# Designing an antibody Fv against an HxlR-family regulator

This site asks a binder to cover greasy side chains while accommodating the charges around them. The target, an HxlR-family transcriptional regulator from Methanocaldococcaceae, presents a loop where acidic residues lie beside leucines and a proline, with lysines and an arginine nearby. Every structure here is modeled, and every binding outcome is a prediction from those models rather than a measurement.

Target: MENLLKLLAKKHVKEILQYLDTHGEVHFGQLHKDLNIHKGTLGNILDELVESEILNKRREETDALLPKTYYSLTNFGKRVLMVYKLCNALKKEDDTPIKIIYGDKVIASSY

Starting Fv: VH: EVQLQQSGAELVRPGALVKLSCKASGFNFRNNLIHWVKQRPEQGLEWIGWIRPRDGATIYDPRFRGKASITADTSSNTAYLQLSSLTSEDAAVYYCATVLWIEGILYLYWGQGTTLTVSA VL: DIQMTQSPSSLFASLGGKVTITCKASQDISGDLAWFQHKPGKGPRLLIHYTDTLQPGIPSRFSGSGSGRDYSFSISNLEPEDIATYYCLQYYTGSTFGGGTKLEIK

Predicted structure:
Amino acid sequence: MENLLKLLAKKHVKEILQYLDTHGEVHFGQLHKDLNIHKGTLGNILDELVESEILNKRREETDALLPKTYYSLTNFGKRVLMVYKLCNALKKEDDTPIKIIYGDKVIASSY
Amino acid sequence: EVQLQQSGAELVRPGALVKLSCKASGFNFRNNLIHWVKQRPEQGLEWIGWIRPRDGATIYDPRFRGKASITADTSSNTAYLQLSSLTSEDAAVYYCATVLWIEGILYLYWGQGTTLTVSA
Amino acid sequence: DIQMTQSPSSLFASLGGKVTITCKASQDISGDLAWFQHKPGKGPRLLIHYTDTLQPGIPSRFSGSGSGRDYSFSISNLEPEDIATYYCLQYYTGSTFGGGTKLEIK
Repeated sequence: MENLLKLLAKKHVKEILQYLDTHGEVHFGQLHKDLNIHKGTLGNILDELVESEILNKRREETDALLPKTYYSLTNFGKRVLMVYKLCNALKKEDDTPIKIIYGDKVIASSY
Repeated sequence: EVQLQQSGAELVRPGALVKLSCKASGFNFRNNLIHWVKQRPEQGLEWIGWIRPRDGATIYDPRFRGKASITADTSSNTAYLQLSSLTSEDAAVYYCATVLWIEGILYLYWGQGTTLTVSA
Repeated sequence: DIQMTQSPSSLFASLGGKVTITCKASQDISGDLAWFQHKPGKGPRLLIHYTDTLQPGIPSRFSGSGSGRDYSFSISNLEPEDIATYYCLQYYTGSTFGGGTKLEIK
């Protein structure tokens, strides 16, 4: 729990996960180009996200001598994005109740 | 121990056909690509293409389509490079190579090279 | 097809010195660039991949940098074993080697 929240709070992580949610499986070079994150920083963050099972890392046989590395969200990674949505909802300046639903059940409510 | 053992030097005439071999050992030949690279002293290195031995799938650099044909025999763990309609431009050293991931680290292994001489 | 222009074609340098080799791609290759060392009788040795990632066992006196279309490779504290021909390789789409740089040390 606490290690997951610390990881999700790191600079660039939200941006990376949202990008992958929108674009699916993406090559490292495309991530670097489109997100404009320093290459060393991006690589380190991606490796940490893979180690935490938020991302898949796939090494692709390509039309080239050297293979390329692709990243995508795992099923767990897709669910983790809900943390950011919840944070945005909690920041709203209204009294709208928030309900957390798991399957068919409300498991938490604000009031 | 990963090894790629290539066939010996070839001397061939213009217009002929030659088949070079690359025997693999020490890794899973069926599931790993075999690449071919051409080296000429004045023109440097050129990537030819690869074969995936398990299903025979190939990719070629466009400059080698119609010139090169890559095949593999999984029963003998051997890949082949066939060159057709030979000219002096085909005289070169040809390398086979494989890229392996060992404990998450990328390694590139090469054969010793095969010298092809084309003489009239 | 992506062309790679490597400069210079040959170099003379002194032991302990530093050399820099450049490669320019005909289009943006997003850092998919490797550097190889080639000595006679052996296949080309991979030194660096993805612009600046050193292979295991490669000394830190070897370095790479660059982005977009423009890439550089440097060797500092030159040693006799560094006498070789060096090639860049783009692997963004297909594979294209640069023309090579022959390094001689005096």

Numbering is sequential along each chain, and residues without a heavy-chain or light-chain label belong to the target.

## Heavy-chain I59N

Heavy-chain I59, in CDR-H2, rests against target D63. Swapping it for asparagine seems not to matter for predicted binding. The amide keeps that contact, so a hydrophobic side chain appears unnecessary. The starting sequence remains the best design so far.

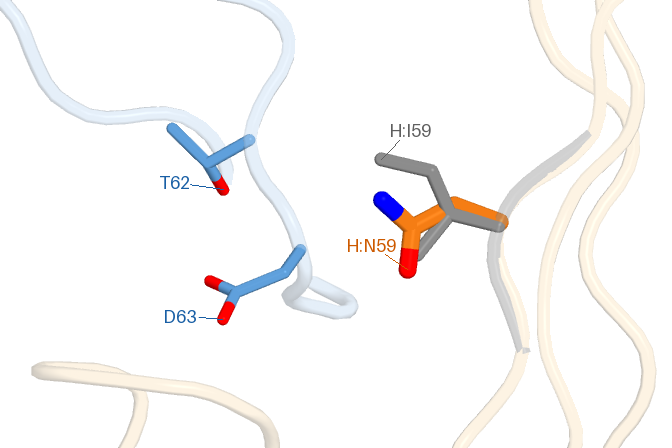
Heavy-chain I59N near T62 and D63, with the old side chain gray, the new one orange and target residues blue. Here and below, any dashes link polar atoms that lie close in one sampled model; only those that persist from model to model count as bonds in the text.

## Light-chain Y50F

In CDR-L2, light-chain Y50 touches F28 and K39, and its backbone hydrogen-bonds to K39. With phenylalanine, binding should persist unchanged. The ring keeps these contacts and adds G29, suggesting that the hydroxyl is dispensable. The swap is not kept.

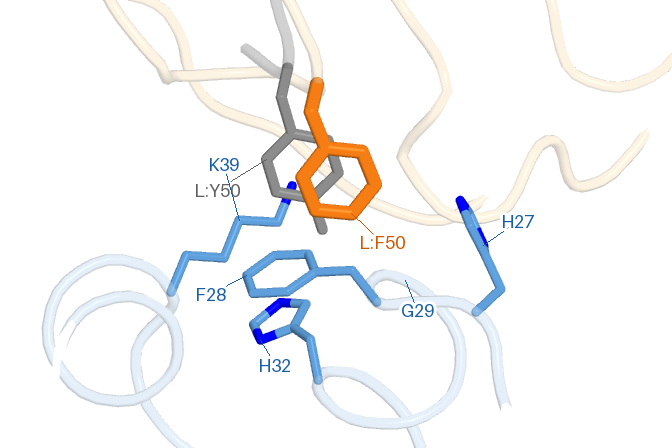
Light-chain Y50F with target H27, F28, G29, H32 and K39.

## Light-chain T51V

Light-chain T51, which only grazes K39, becomes valine. Binding holds steady in the model. The similarly sized valine is just as peripheral, and threonine stays.

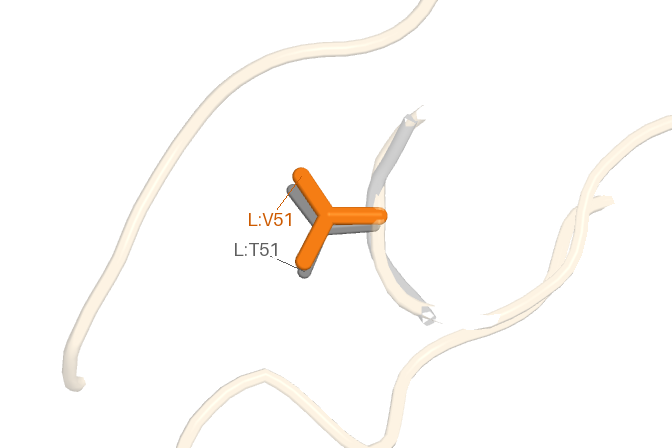
Light-chain T51V, with no target residue close enough to draw.

## Light-chain D32N

Light-chain D32, in CDR-L1, lies just within reach of H27 and K68. For the asparagine variant, predicted binding is about the same. The amide is equally distant, so the negative charge seems to contribute little in this pose. Aspartate is retained.

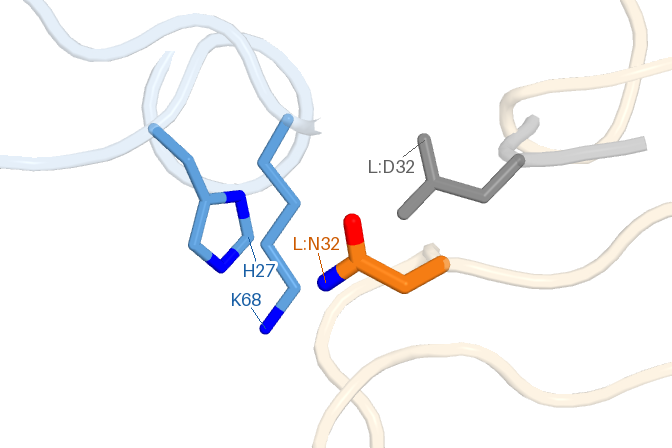
Light-chain D32N beside target H27 and K68.

## Heavy-chain G104T

The backbone of heavy-chain G104, in CDR-H3, hydrogen-bonds to R59. Threonine appears to make no difference to modeled binding. That bond disappears, but a new salt bridge between light-chain D32 and target K68 may compensate. Glycine stays.

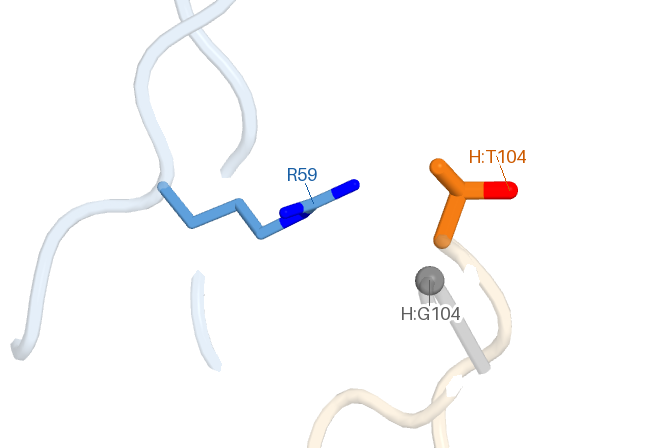
Heavy-chain G104T beside target R59.

## Light-chain S30G

Light-chain S30, in CDR-L1, sits against G29. When glycine replaces it, binding is expected to stay level. Glycine scarcely reaches G29 or H32, which suggests that the serine contact is worth little. The swap is set aside.

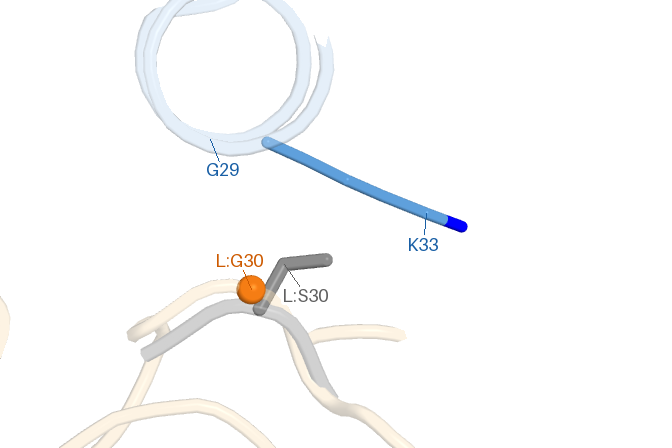
Light-chain S30G near target G29 and K33.

## Heavy-chain W101T

Heavy-chain W101 lies against R59 and P67, and this design replaces that CDR-H3 ring with threonine. Computed binding holds steady. Threonine loses P67 but still touches R59 and hydrogen-bonds to it, perhaps an even trade. Tryptophan remains.

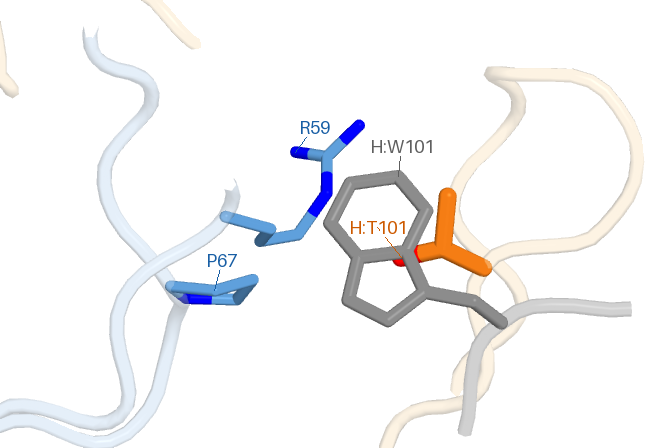
Heavy-chain W101T with target R59 and P67.

## Heavy-chain R52H

Heavy-chain R52, in CDR-H2, forms a salt bridge with E61. The histidine variant is predicted to bind about as well. Histidine hardly reaches E61, while light-chain Y50 gains a hydrogen bond to the P67 backbone. The bridge may be weak, or its loss offset. Arginine stays.

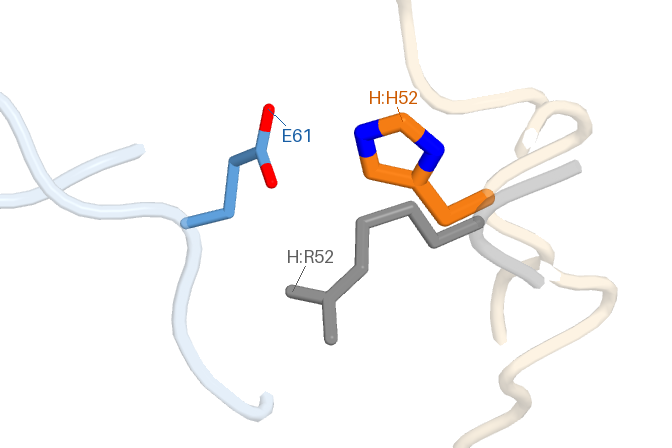
Heavy-chain R52H beside target E61.

## Light-chain S30L

Light-chain S30, touching G29, now becomes leucine. In the model, this swap helps binding. Leucine reaches both G29 and K33, and light-chain Y50 also settles against G29. Since glycine changes little, the gain plausibly comes from a longer nonpolar side chain covering more of the helix. This becomes the best design so far.

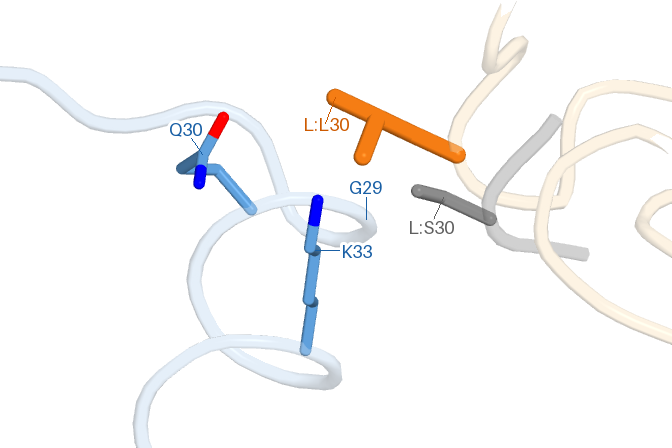
Light-chain S30L with target G29, Q30 and K33.

## Light-chain L89Y

Light-chain L89, in CDR-L3, meets L65 and L66. With tyrosine there, binding should remain much the same. The ring keeps both contacts and hydrogen-bonds to the L65 backbone, while heavy-chain residues close in on the leucines. However, light-chain S95 loses its own bond to that backbone, possibly canceling the gain. Leucine stays.

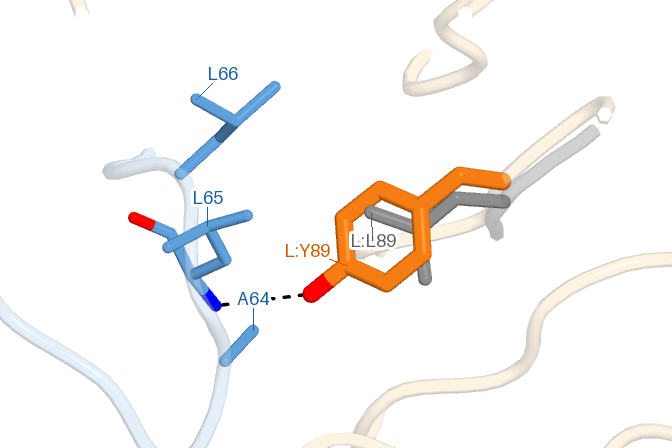
Light-chain L89Y with target A64, L65 and L66.

## Light-chain D32K

In the best design so far, light-chain D32 hydrogen-bonds to H27 and touches K68. With lysine in its place, modeled binding drops sharply. Lysine still touches K68, but the H27 bond goes, and light-chain Y50 loses G29. Because neutral asparagine is tolerated in the starting design, the likelier cause is added positive charge or length beside K68, rather than loss of the acid. The swap is rejected.

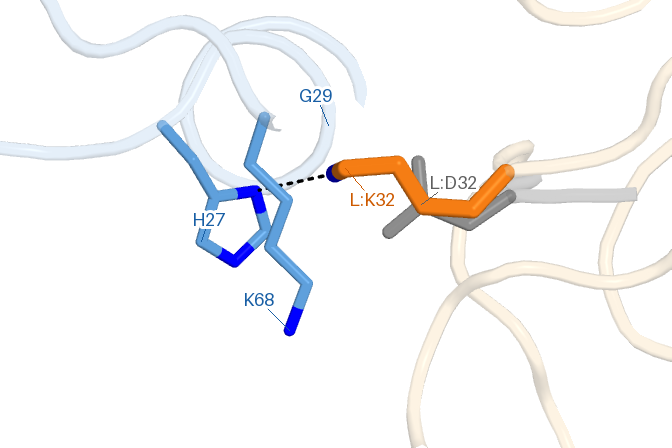
Light-chain D32K with target H27, G29 and K68.

## Light-chain T53N

Light-chain T53, in CDR-L2, hydrogen-bonds to K39. For the asparagine variant, predicted binding is essentially unchanged. The bond survives, presumably because either side chain can offer the lysine an oxygen. Threonine is retained.

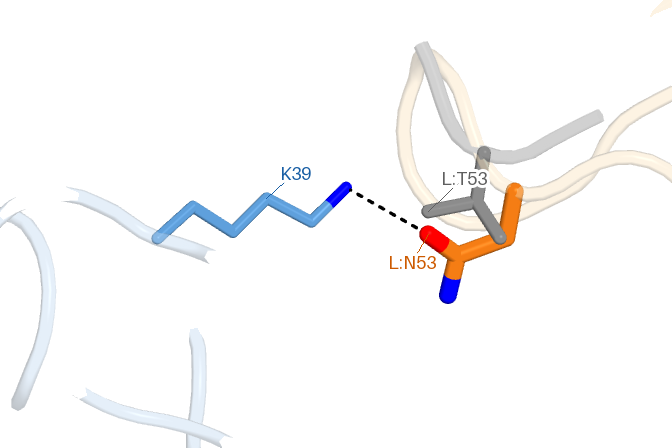
Light-chain T53N beside target K39.

## Heavy-chain W50D

Heavy-chain W50, in CDR-H2, presses against E61 and T62 and hydrogen-bonds to the T62 backbone. Swapping it for aspartate helps predicted binding greatly.

Aspartate only skims residues E61 through A64. Heavy-chain L33 and heavy-chain I59 now touch T62, and light-chain Y92 meets H27, while backbone hydrogen bonds from light-chain Y92 to K68 and light-chain G94 to D63 are lost or rearranged. These contacts do not readily explain so large a gain, especially with an acid placed near an acidic loop. Removing bulk may let that loop settle better. This becomes the best design so far, with light-chain S30L carried along.

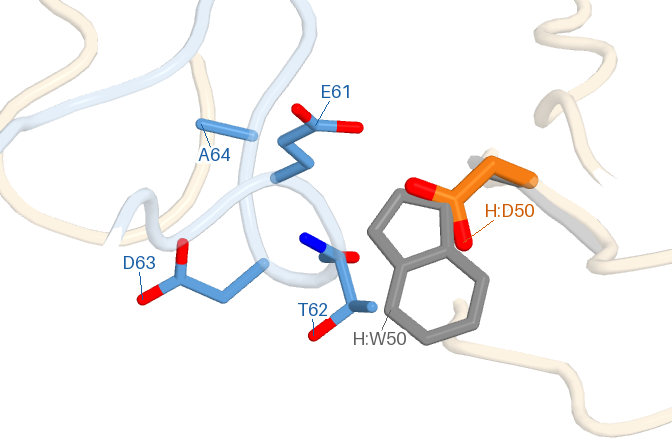
Heavy-chain W50D with target E61, T62, D63 and A64.

## Heavy-chain L33Y

Heavy-chain L33, in CDR-H1, now rests on E61 and T62. When tyrosine replaces it, binding should hold level. Both contacts persist, and light-chain Y92 regains its backbone bond to K68. A ring apparently serves as well as leucine, which stays.

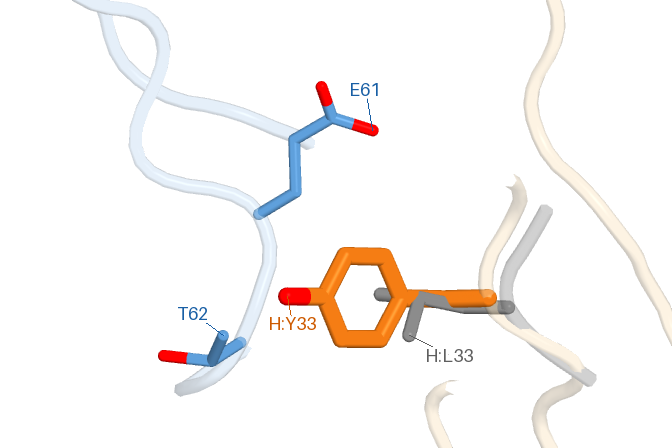
Heavy-chain L33Y beside target E61 and T62.

## Heavy-chain L33Q

The same heavy-chain L33, against E61 and T62, becomes glutamine. Binding falls, according to the model. Glutamine makes little contact with either residue, and light-chain Y92 loses H27 while regaining its K68 bond. Taken with tyrosine, this suggests that the position needs packing that a flexible polar side chain fails to supply. Leucine is kept.

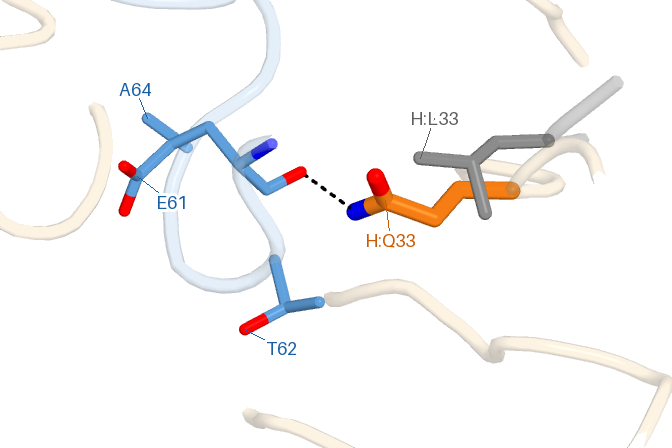
Heavy-chain L33Q near target E61, T62 and A64.

## Light-chain T93R

Light-chain T93, in CDR-L3, has only marginal contact with D63. The arginine variant is expected to bind about equally. Despite its complementary charge, arginine forms no salt bridge and remains peripheral. Threonine stays.

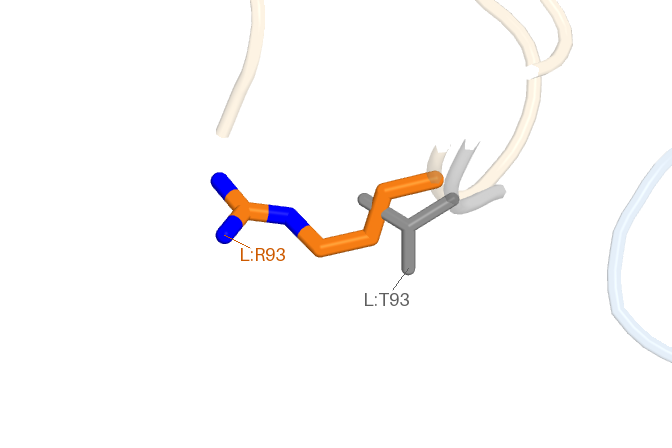
Light-chain T93R, with no target residue near enough to show.

## Light-chain G94L

Light-chain G94 shares a backbone-to-backbone hydrogen bond with D63. Leucine seems to leave predicted binding unaffected. The bond persists, as is reasonable for an interaction that uses no side chain. Glycine remains.

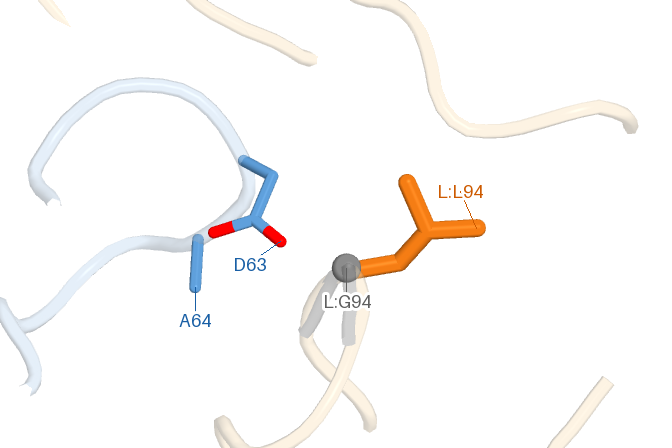
Light-chain G94L beside target D63 and A64.

## Light-chain Y50H

Light-chain Y50 now touches F28, G29 and K39 and hydrogen-bonds to H32. With histidine, binding should stay about the same. The smaller ring loses G29 and H32 but keeps F28 and K39, and new backbone and side-chain hydrogen bonds to K39 may balance the loss. Tyrosine stays.

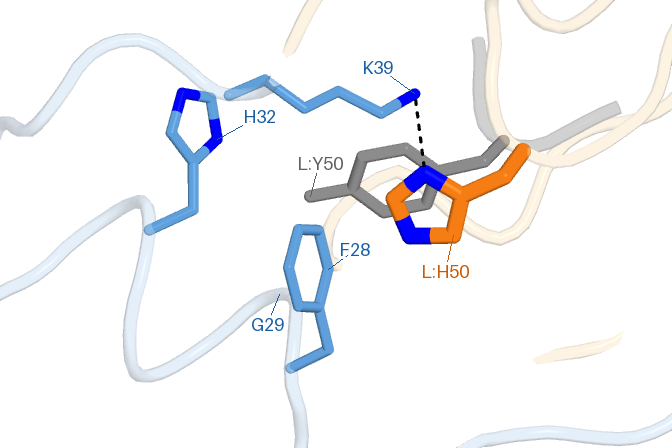
Light-chain Y50H with target F28, G29, H32 and K39.

## Light-chain S30L + heavy-chain W50D

The best design overall combines these swaps and is predicted to bind far better than the start, with a confidently modeled interface.

Final Fv: VH: EVQLQQSGAELVRPGALVKLSCKASGFNFRNNLIHWVKQRPEQGLEWIGDIRPRDGATIYDPRFRGKASITADTSSNTAYLQLSSLTSEDAAVYYCATVLWIEGILYLYWGQGTTLTVSA VL: DIQMTQSPSSLFASLGGKVTITCKASQDILGDLAWFQHKPGKGPRLLIHYTDTLQPGIPSRFSGSGSGRDYSFSISNLEPEDIATYYCLQYYTGSTFGGGTKLEIK

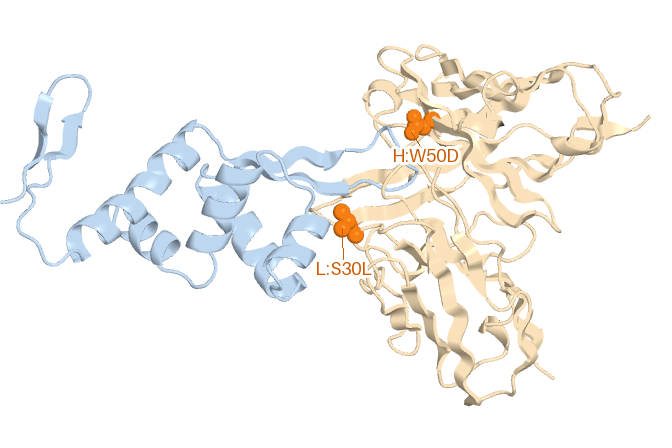
The final complex, with the target pale blue, the binder pale orange, and light-chain S30L + heavy-chain W50D as orange spheres.

## What this target wants

In the models, the hydrophobic stretch from L65 to P67 sits between the antibody chains. Heavy-chain W47, light-chain L89 and light-chain Y91 help enclose the leucines, while nonpolar CDR-H3 side chains cover the proline. At the rim, light-chain D28 and light-chain D52 form salt bridges with K33 and K39, respectively, though neither is tested by a swap.

Around this core, the predictions favor leucine at light-chain 30, which finally rests on G29 and Q30, and aspartate over bulky tryptophan at heavy-chain 50. They favor leucine or tyrosine at heavy-chain 33, and accept various rings at light-chain 50 and either small hydrogen-bonding residue tried at light-chain 53. Aspartate or asparagine suits light-chain 32. They argue against placing lysine there, beside K68, and against giving up the packing on E61 and T62 with glutamine at heavy-chain 33.